The target here is a YbaB/EbfC family nucleoid-associated protein from Anaplasmataceae, and the sequence we work with may be only one domain of it. Proteins of this family are small bacterial DNA-binding proteins. The binder is a nanobody, a single antibody domain that usually meets its target through three loops, CDR1, CDR2 and CDR3.

Target sequence: MPFDDQKFFDLQNAIKKKLGEFRAHQEPKSFDGQSLGGRVRVKIVLSNFLEYKVQEVRVDPSVLEGEAFMVEDLIKAAFDDAFRKSVEHNKGLISSLMSFHF

Starting binder: QVQLVESGGGLVQPGGSLRLSCAASRSISSFLYTGWYRQAPGKERESVASHEGGGIIYYADSVKGRFTISRDNAKNTVYLQMNSLKPEDTAVYYCTTYGRRGRGFSWGQGTQVTVSS

Structure prediction before any mutation:
């Protein structure tokens, strides 16, 4: 299908503008999770909407005296707490992007 | 050292209810964590429900909507209300606690729950 040169450049500029707005929302954001009153703490960082990195895992030494399955459960709970916070953050961002119209 | 005594187990038909109790030898208001675990024959011990300081409550997916954990600080007792019981809930149920002073976890000796028709 033939494509008008002016329409092509207008489309490119519109796409570039939207990509710029999209990238502005990609600044790294950290989320802290915890369990057992903060004796298990984790920090995750979300960047580029899709890239998660575990930045920190801290476990109080007295927690490590427990059975392995309990320590595993408490660490999982701390990550679930951090991910829950990131989901709430992402829901707000997704809602903003879904108002986008061509 | 905290001593924990579970009670309230027994034999019940599918769809029935039981209320487990865990009496503590020290004030439970000083615990950062109270929880229920269970172990079925031939299976690993698994988390069922827990109550952390600040009111955070966890339930395993297999028991959500059917089981309710609660605490009575005046009686130094943690409860597990089990409704709509199923044969797969058959297990020895253990309570556990973790104190604010970081002495590690304490366990009860367990109470048997059997769900069978």
């Amino acid at each position: 299908m033939p494509f008008d040169d002016q329409k092509f450049f207008d489309l490119q500029n519109a796409i570039k503008k939207k990509l710029g707005e999209f990238r502005a929302h990609q600044e790294p954001k950290s989320f802290d999770g915890q369990s057992l009153g903060g004796r298990v703490r984790v920090k995750i960082v979300l960047s580029n909407f899709l890239e998660y990195k575990v930045q920190e895992v801290r476990v109080d030494p007295s927690v490590l005296e427990g059975e392995a399955f309990m320590v595993e459960d408490l660490i999982k709970a701390a990550f679930d707490d951090a991910f829950r916070k990131s989901v709430e953050h992402n829901k707000g961002l997704i809602s903003s992007l879904m108002s986008f119209h061509f | 050292q905290v001593q924990l005594v579970e009670s309230g187990g027994g034999l019940v038909q599918p769809g029935g209810s039981l209320r487990l109790s865990c009496a503590a030898s020290r004030s439970i208001s000083s615990f950062l964590y109270t929880g229920w675990y269970r172990q079925a024959p031939g299976k690993e011990r698994e988390s069922v429900a827990s109550h952390e300081g600040g009111g955070i409550i966890y339930y395993a997916d297999s028991v959500k909507g059917r089981f309710t954990i609660s605490r009575d600080n005046a009686k130094n007792t943690v409860y597990l209300q089990m409704n709509s019981l199923k044969p797969e809930d058959t297990a020895v149920y253990y309570c556990t606690t973790y104190g604010r002073r970081g002495r590690g976890f304490s366990w009860g000796q367990g109470t048997q729950v059997t769900v069978s028709s």

Residues are numbered straight along each chain, not by an antibody numbering scheme.

The target site combines several kinds of surface. Its helices offer greasy side chains, V63, F69, M70, L74 and A77, alongside the polar S62 and the acids E65, D73 and D80. A strand contributes R39, and loops add L36, G37, G66 and E67. So a binder faces an oily patch edged with negative charge, plus one arginine. Everything below, shapes and effects on binding alike, is computed from modelled structures; nothing has been measured. The starting binder has no pose we can trust, so at first we often cannot say what a residue touches.

We begin in CDR1 and CDR2 with a double mutant: Y to D at position 33 and E to I at position 52. If both swaps are made, binding is likely to be poorer, so the starting binder stays the current lead. Neither residue can be placed reliably before or after. One possible reason is that D33 brings a negative charge to a site already rich in acids, but the pair does not tell us which swap matters.

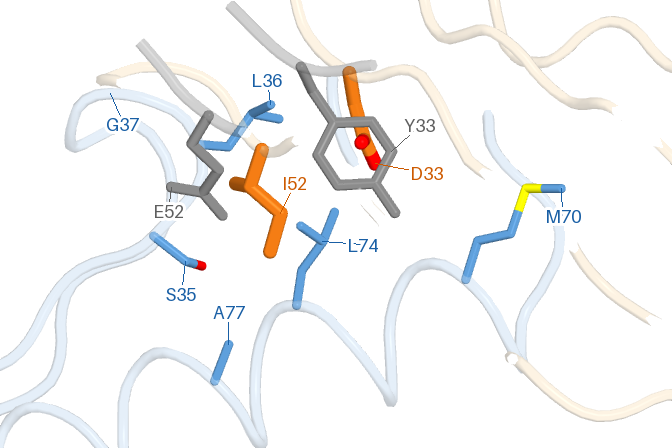
Y to D at position 33 and E to I at position 52, with the old side chains in gray, the new ones in orange and target residues S35, L36, G37, M70, L74 and A77 in blue. The close-ups each come from a single predicted structure, whose polar contacts are dashed; the text follows the consensus of the predictions, so the two can differ.

The same two positions get gentler chemistry next: Y to F at 33, and E to Q at 52. When this mutant is modelled, the complex is essentially unaffected, and the current lead stands. F33 keeps the aromatic ring and loses the hydroxyl; Q52 keeps roughly the size of E and loses the charge. Contacts remain unreadable on both sides, so the tie says only that these losses look tolerable together.

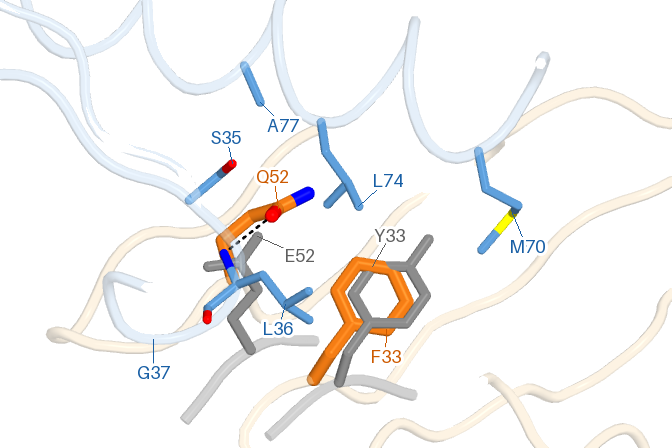
Y to F at position 33 and E to Q at position 52, shown near target residues S35, L36, G37, M70, L74 and A77.

Staying in CDR1, we try L to I at position 32. Scoring this mutant suggests unchanged binding, and the lead is kept. L32 has no dependable placement in the lead, while I32 is modelled against the target's L36 and R39. Both side chains are nonpolar and similar in size, which may be why little changes.

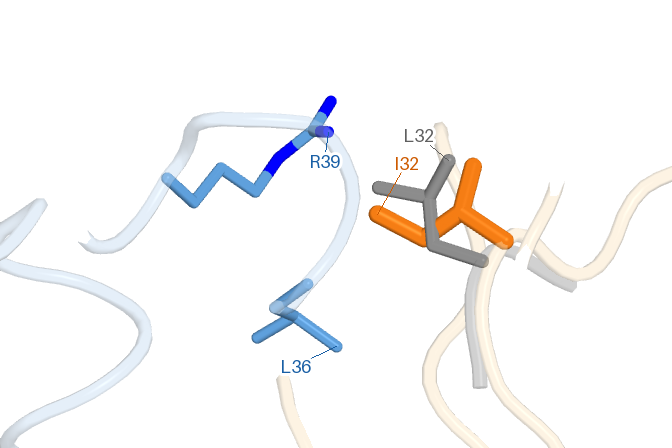
L to I at position 32, shown with target residues L36 and R39.

The same position now takes a larger, aromatic side chain: L to F at 32. Bearing this swap, the binder is predicted to bind with unchanged strength, and the lead stays as it is. Neither L32 nor F32 can be placed with confidence, so the contacts offer no explanation. Greasy character is the feature the two share.

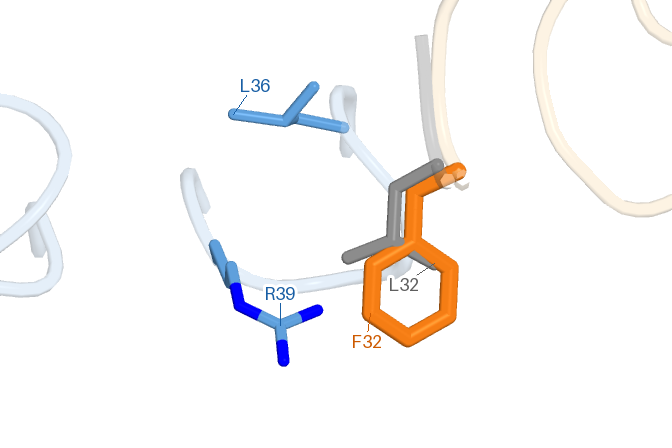
L to F at position 32, shown with target residues L36 and R39.

A triple mutant reaches into CDR3 as well: L to M at 32, Y to V at 33, and F to G at 105. If all three swaps are made, binding is likely to be poorer, and the lead is retained. No contact can be read at any of the three positions. The mutant gives up two aromatic rings, and G105 has no side chain to offer, which may contribute; the separate effects stay tangled.

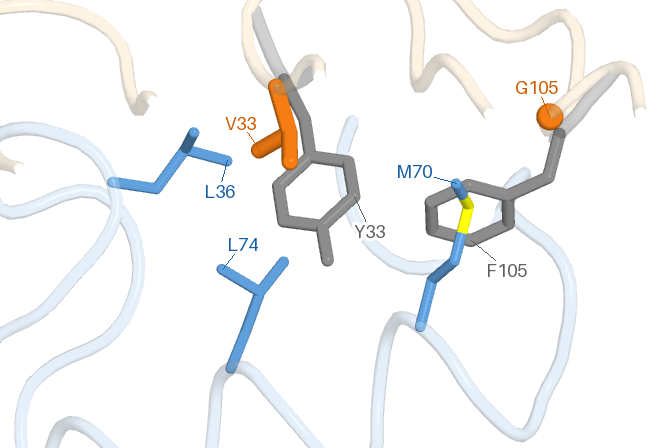
Y to V at position 33 and F to G at position 105, with the old binder laid onto the new pose, near target residues L36, M70 and L74.

Position 105 in CDR3 is next tested alone, F to L. When this mutant is modelled, the complex is destabilized, so the lead does not change. The old and new contacts are both uncertain. Still, L is greasy, as F is, and what it lacks is the flat ring, so aromaticity may be what counts here.

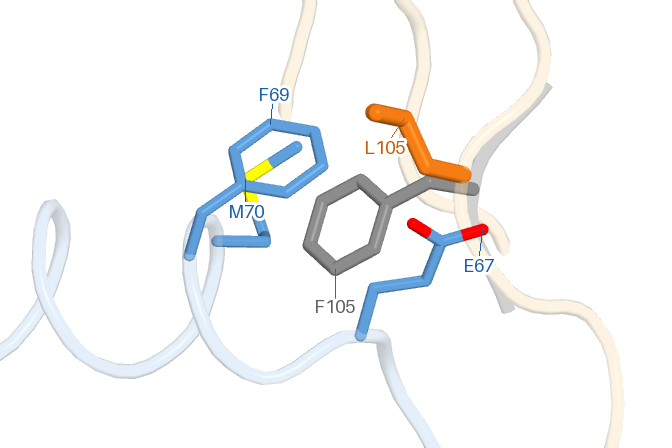
F to L at position 105, with the old binder laid onto the new pose, near target residues E67, F69 and M70.

Now the same residue goes from F to W at position 105. Scoring suggests unchanged binding, and the lead is kept. Again there is no reliable pose to compare. W is bulkier than F but still aromatic, which fits the idea that this spot wants a ring.

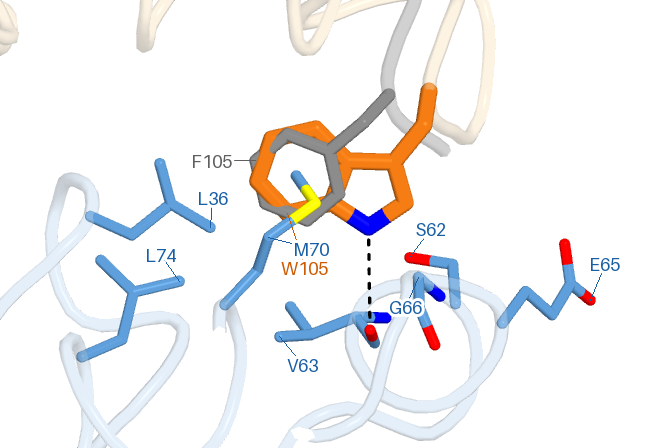
F to W at position 105, shown with target residues L36, S62, V63, E65, G66, M70 and L74.

Over to the end of CDR2, where Y becomes R at position 58. Bearing this swap, the binder is predicted to bind the target more strongly, and the mutant becomes the current lead. Y58 had no trustworthy contacts; the side chain of R58 hydrogen-bonds to the backbone of the target's Q34 and lies against A77. Its positive charge may also suit a site with so many acids.

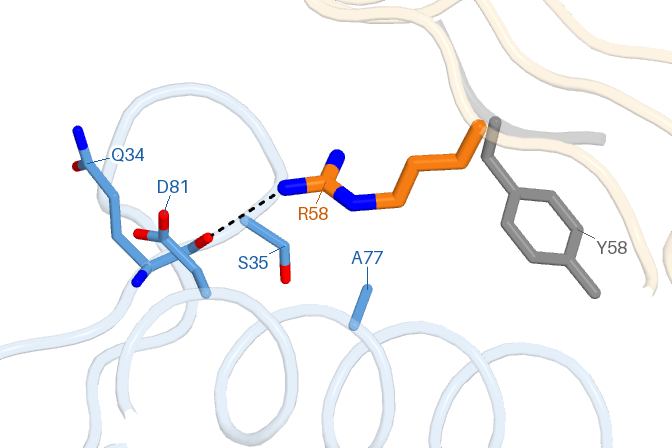
Y to R at position 58, shown with target residues Q34, S35, A77 and D81.

With R58 in place, the lead's contacts become easier to read. Two CDR3 swaps come together: T to Y at 96 and Y to F at 98. If they are made, binding is likely to be comparable, and the lead stays. T96 only grazes M70, whereas Y96 rests firmly against it. Y98 sits on L36 and R39 and hydrogen-bonds to S62; F98 loses that bond but packs against all three. Elsewhere, the binder's R45 forms a salt bridge with E67 while W107 lets go of F69. Gains and losses may simply offset.

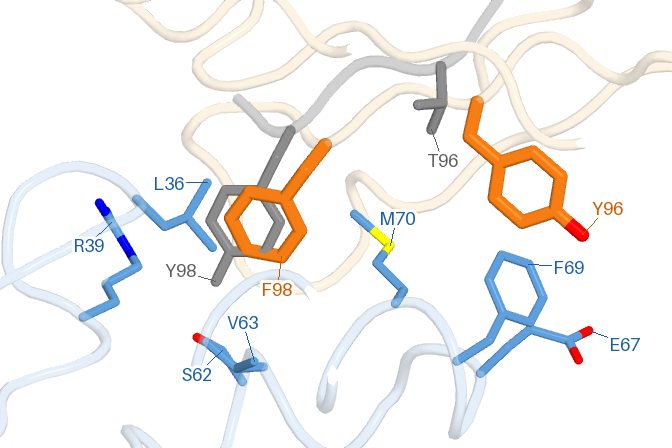
T to Y at position 96 and Y to F at position 98, shown with target residues L36, R39, S62, V63, E67, F69 and M70.

T to Y at 96 returns with a different partner, G to F at 99, also in CDR3. When this mutant is modelled, the complex is unaffected, so neither swap is carried forward. Y96 now covers both F69 and M70, but residue 99 makes no lasting contact as G or as F. R45 pairs with E67 and S47 hydrogen-bonds to D73. Against that, W107 leaves F69 and R58 comes close to K76, a clash of like charges that may cancel some of the benefit.

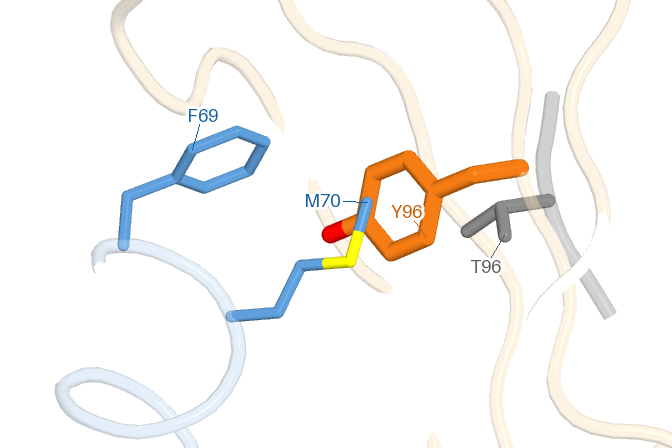
T to Y at position 96, shown with target residues F69 and M70.

Next come G to A at position 53 in CDR2 and Y to F at position 98 in CDR3. Scoring the pair suggests unchanged binding, and the lead holds. Neither G53 nor A53 keeps a contact with the target. F98 again exchanges the hydrogen bond to S62 for packing on it, while staying on L36 and R39. That trade, polar for greasy, may come out roughly even.

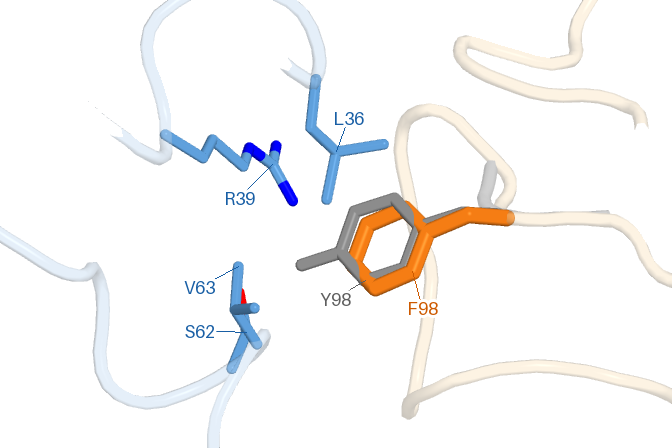
Y to F at position 98, shown with target residues L36, R39, S62 and V63.

Three swaps now combine: E to L at 52 in CDR2, with T to Y at 96 and Y to F at 98 in CDR3. Bearing all three, the binder is predicted to bind more strongly, and this mutant becomes the current lead. E52 packed on S35 and bonded to the backbone of L36; L52 gives that up and lightly brushes D73, L74 and A77. Y96 covers F69 and M70, F98 sits on L36, R39 and S62, and Y33 newly packs on D73 and hydrogen-bonds to it. L32 moves from R39 to L36, while R45 and W107 lose F69. Since the 96 and 98 swaps without L52 came out level, L52 appears to add something in their company, perhaps because a greasy side chain suits L74 and A77.

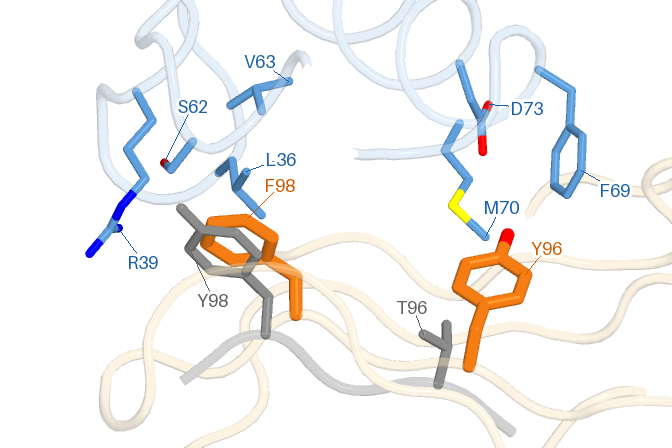
T to Y at position 96 and Y to F at position 98, shown with target residues L36, R39, S62, V63, F69, M70 and D73.

Two more CDR3 swaps follow: G to F at 99 and R to E at 101. If both are made, binding is likely to be better, and both join the current lead. Yet neither position holds on to the target before or after. The one recorded gain is a hydrogen bond from the backbone of G102 to R39. The contacts do not really explain this result, and the pair cannot be split.

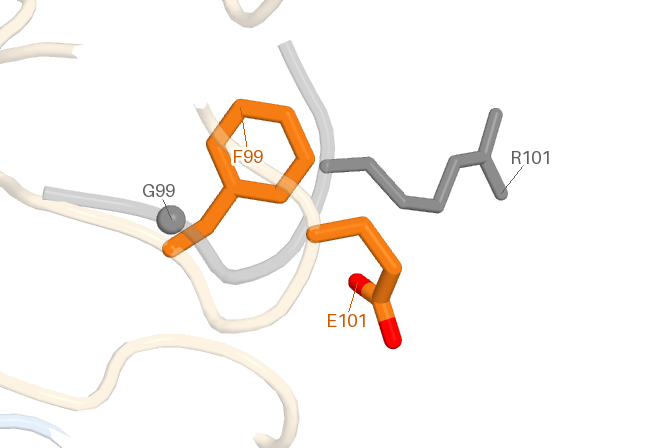
G to F at position 99 and R to E at position 101, with no target residue close enough to be drawn.

Position 96 is then changed by itself, Y to T, undoing an earlier swap. When this mutant is modelled, the complex is strongly destabilized, and the lead keeps Y96. Y96 packs on F69 and M70; T96 reaches only M70. Y33 and S50 also lose their contacts with D73, and L32's new packing on G37 does not make up for it. The small T probably covers too little of the oily patch. Because this is a single swap, the loss can be assigned to it.

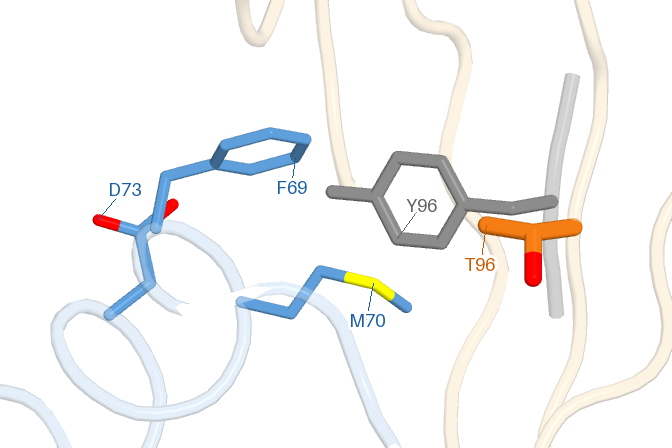
Y to T at position 96, shown with target residues F69, M70 and D73.

Another triple mutant spans CDR1 and CDR3: Y to H at 33, G to N at 104, and F to G at 105. Scoring suggests far poorer binding, and the lead is unchanged. In the lead, Y33 packs on M70, D73 and L74 and hydrogen-bonds to D73, F105 packs on V63, G66 and M70, and G104 just grazes S62. None of the replacements can be placed reliably. Losing the ring at 105 is a likely contributor, though the swaps are not separated.

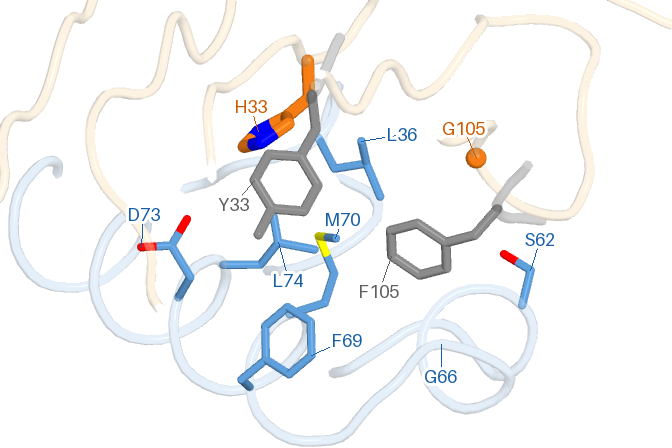
Y to H at position 33 and F to G at position 105, shown with target residues L36, S62, G66, F69, M70, D73 and L74.

We return to CDR1 and CDR2 with F to L at 31 and L to V at 52. Bearing both swaps, the binder is predicted to bind more strongly, and the pair enters the current lead. Residue 31 makes no steady contact either way. L52 only brushes D73, L74 and A77, whereas V52 packs properly on A77, and R58 gives up its own packing there. A compact greasy side chain may suit the small A77, but L31 could also play a part.

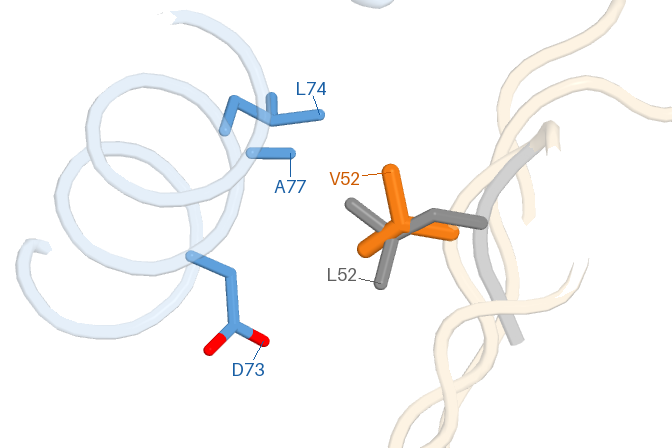
L to V at position 52, shown with target residues D73, L74 and A77.

Two CDR3 aromatics are replaced together: F to M at 98 and F to G at 105. If this mutant is made, binding is likely to be far poorer, and the lead stays. F98 rests on L36 and R39; M98 keeps L36, drops R39 and picks up S62 and M70. F105 covers V63, G66 and M70, while G105 merely skims G66. New contacts appear, including a salt bridge from R103 to E65, but R45 loses its bridge to E67 and S47 leaves F69. The missing side chain at 105 probably hurts, with M98's share unknown.

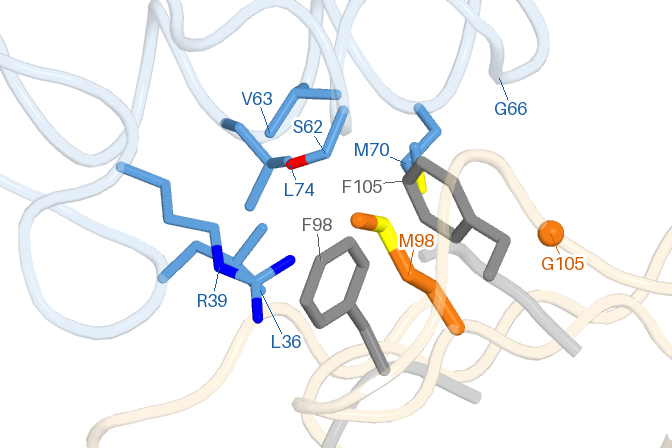
F to M at position 98 and F to G at position 105, shown with target residues L36, R39, S62, V63, G66, M70 and L74.

Three CDR3 swaps come next: Y to F at 96, F to N at 98, and F to Y at 105. When this mutant is modelled, the complex is strongly destabilized, and the lead is kept. F96 holds M70 but not F69. N98 leaves L36 and R39 for M70, and Y105 keeps G66 and M70 but not V63. The backbone hydrogen bonds from R100 and G102 to R39 vanish too, despite new contacts from S47 and V52. Polar N98 may fit poorly where F98 lay on L36, but the three effects cannot be told apart.

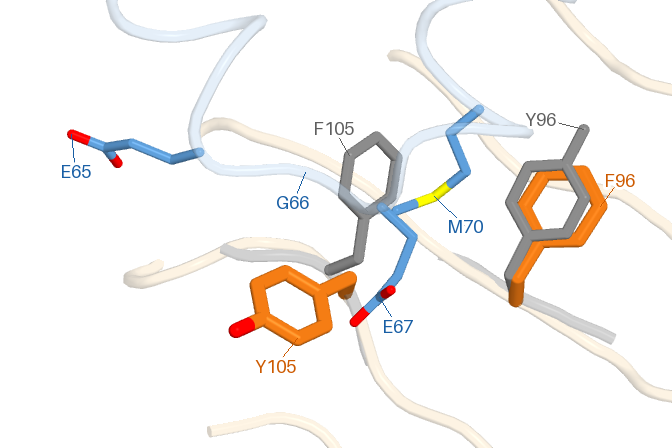
Y to F at position 96 and F to Y at position 105, with the old binder laid onto the new pose, near target residues E65, G66, E67 and M70.

The overall best is therefore the lead that took on L31 and V52. Relative to the starting binder it carries L31, V52, R58, Y96, F98, F99 and E101. It is predicted to bind far better than the start, and its modelled interface earns moderate confidence.

Final binder: QVQLVESGGGLVQPGGSLRLSCAASRSISSLLYTGWYRQAPGKERESVASHVGGGIIRYADSVKGRFTISRDNAKNTVYLQMNSLKPEDTAVYYCYTFFREGRGFSWGQGTQVTVSS

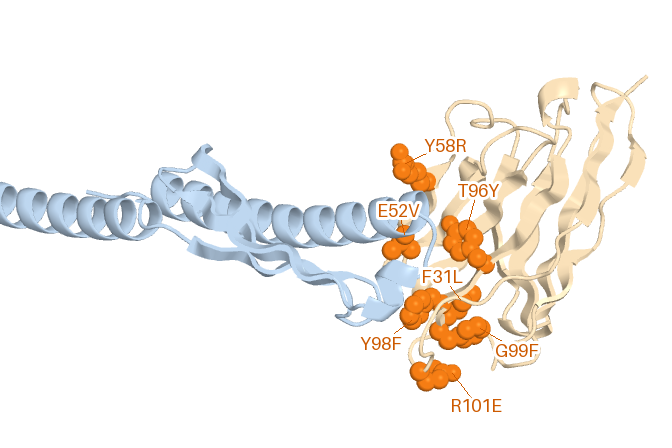
The whole final complex, with the target in pale blue, the binder in pale orange and the side chains that differ from the start as orange spheres.

What, then, does this target want from a binder? The predictions favor aromatic side chains over the oily patch. Position 96 has the clearest case: Y covers F69 and M70, and going back to T alone is predicted to cost a great deal. F at 96 appears only in a poor combination, so the worth of the hydroxyl is unsettled. Position 105 favors F, with W level in the starting binder and L worse; G and Y occur only in mutants that do badly. At 98, F suits L36 and R39, while M and N are doubtful, each having been tried only alongside other swaps.

Around D73, the predictions favor partners that can bond to an acid. In the final model Y33 and S50 hydrogen-bond to it, and R58 forms a salt bridge with it. F at 33 is tolerated in one early pair, whereas D, V and H appear only in losing combinations. R45 adds a salt bridge to E67, so positive charge is worth keeping near these acids, though not beside K76.

Position 52 favors a modest greasy side chain, with V packing on A77, although I failed there in company with D33. Position 32, which packs on L36, accepts L, I or F about equally. R39 is met by F98 and by the backbones of R100 and G102, so the shape of CDR3 matters as well as its side chains.

What to avoid is stripping the rings from CDR3, above all by putting T at 96 or L at 105, and, more tentatively, adding negative charge near the target's acids. Positions 31, 99 and 101 touch nothing steadily, yet swaps there came along with predicted gains. Treat those as useful but unexplained.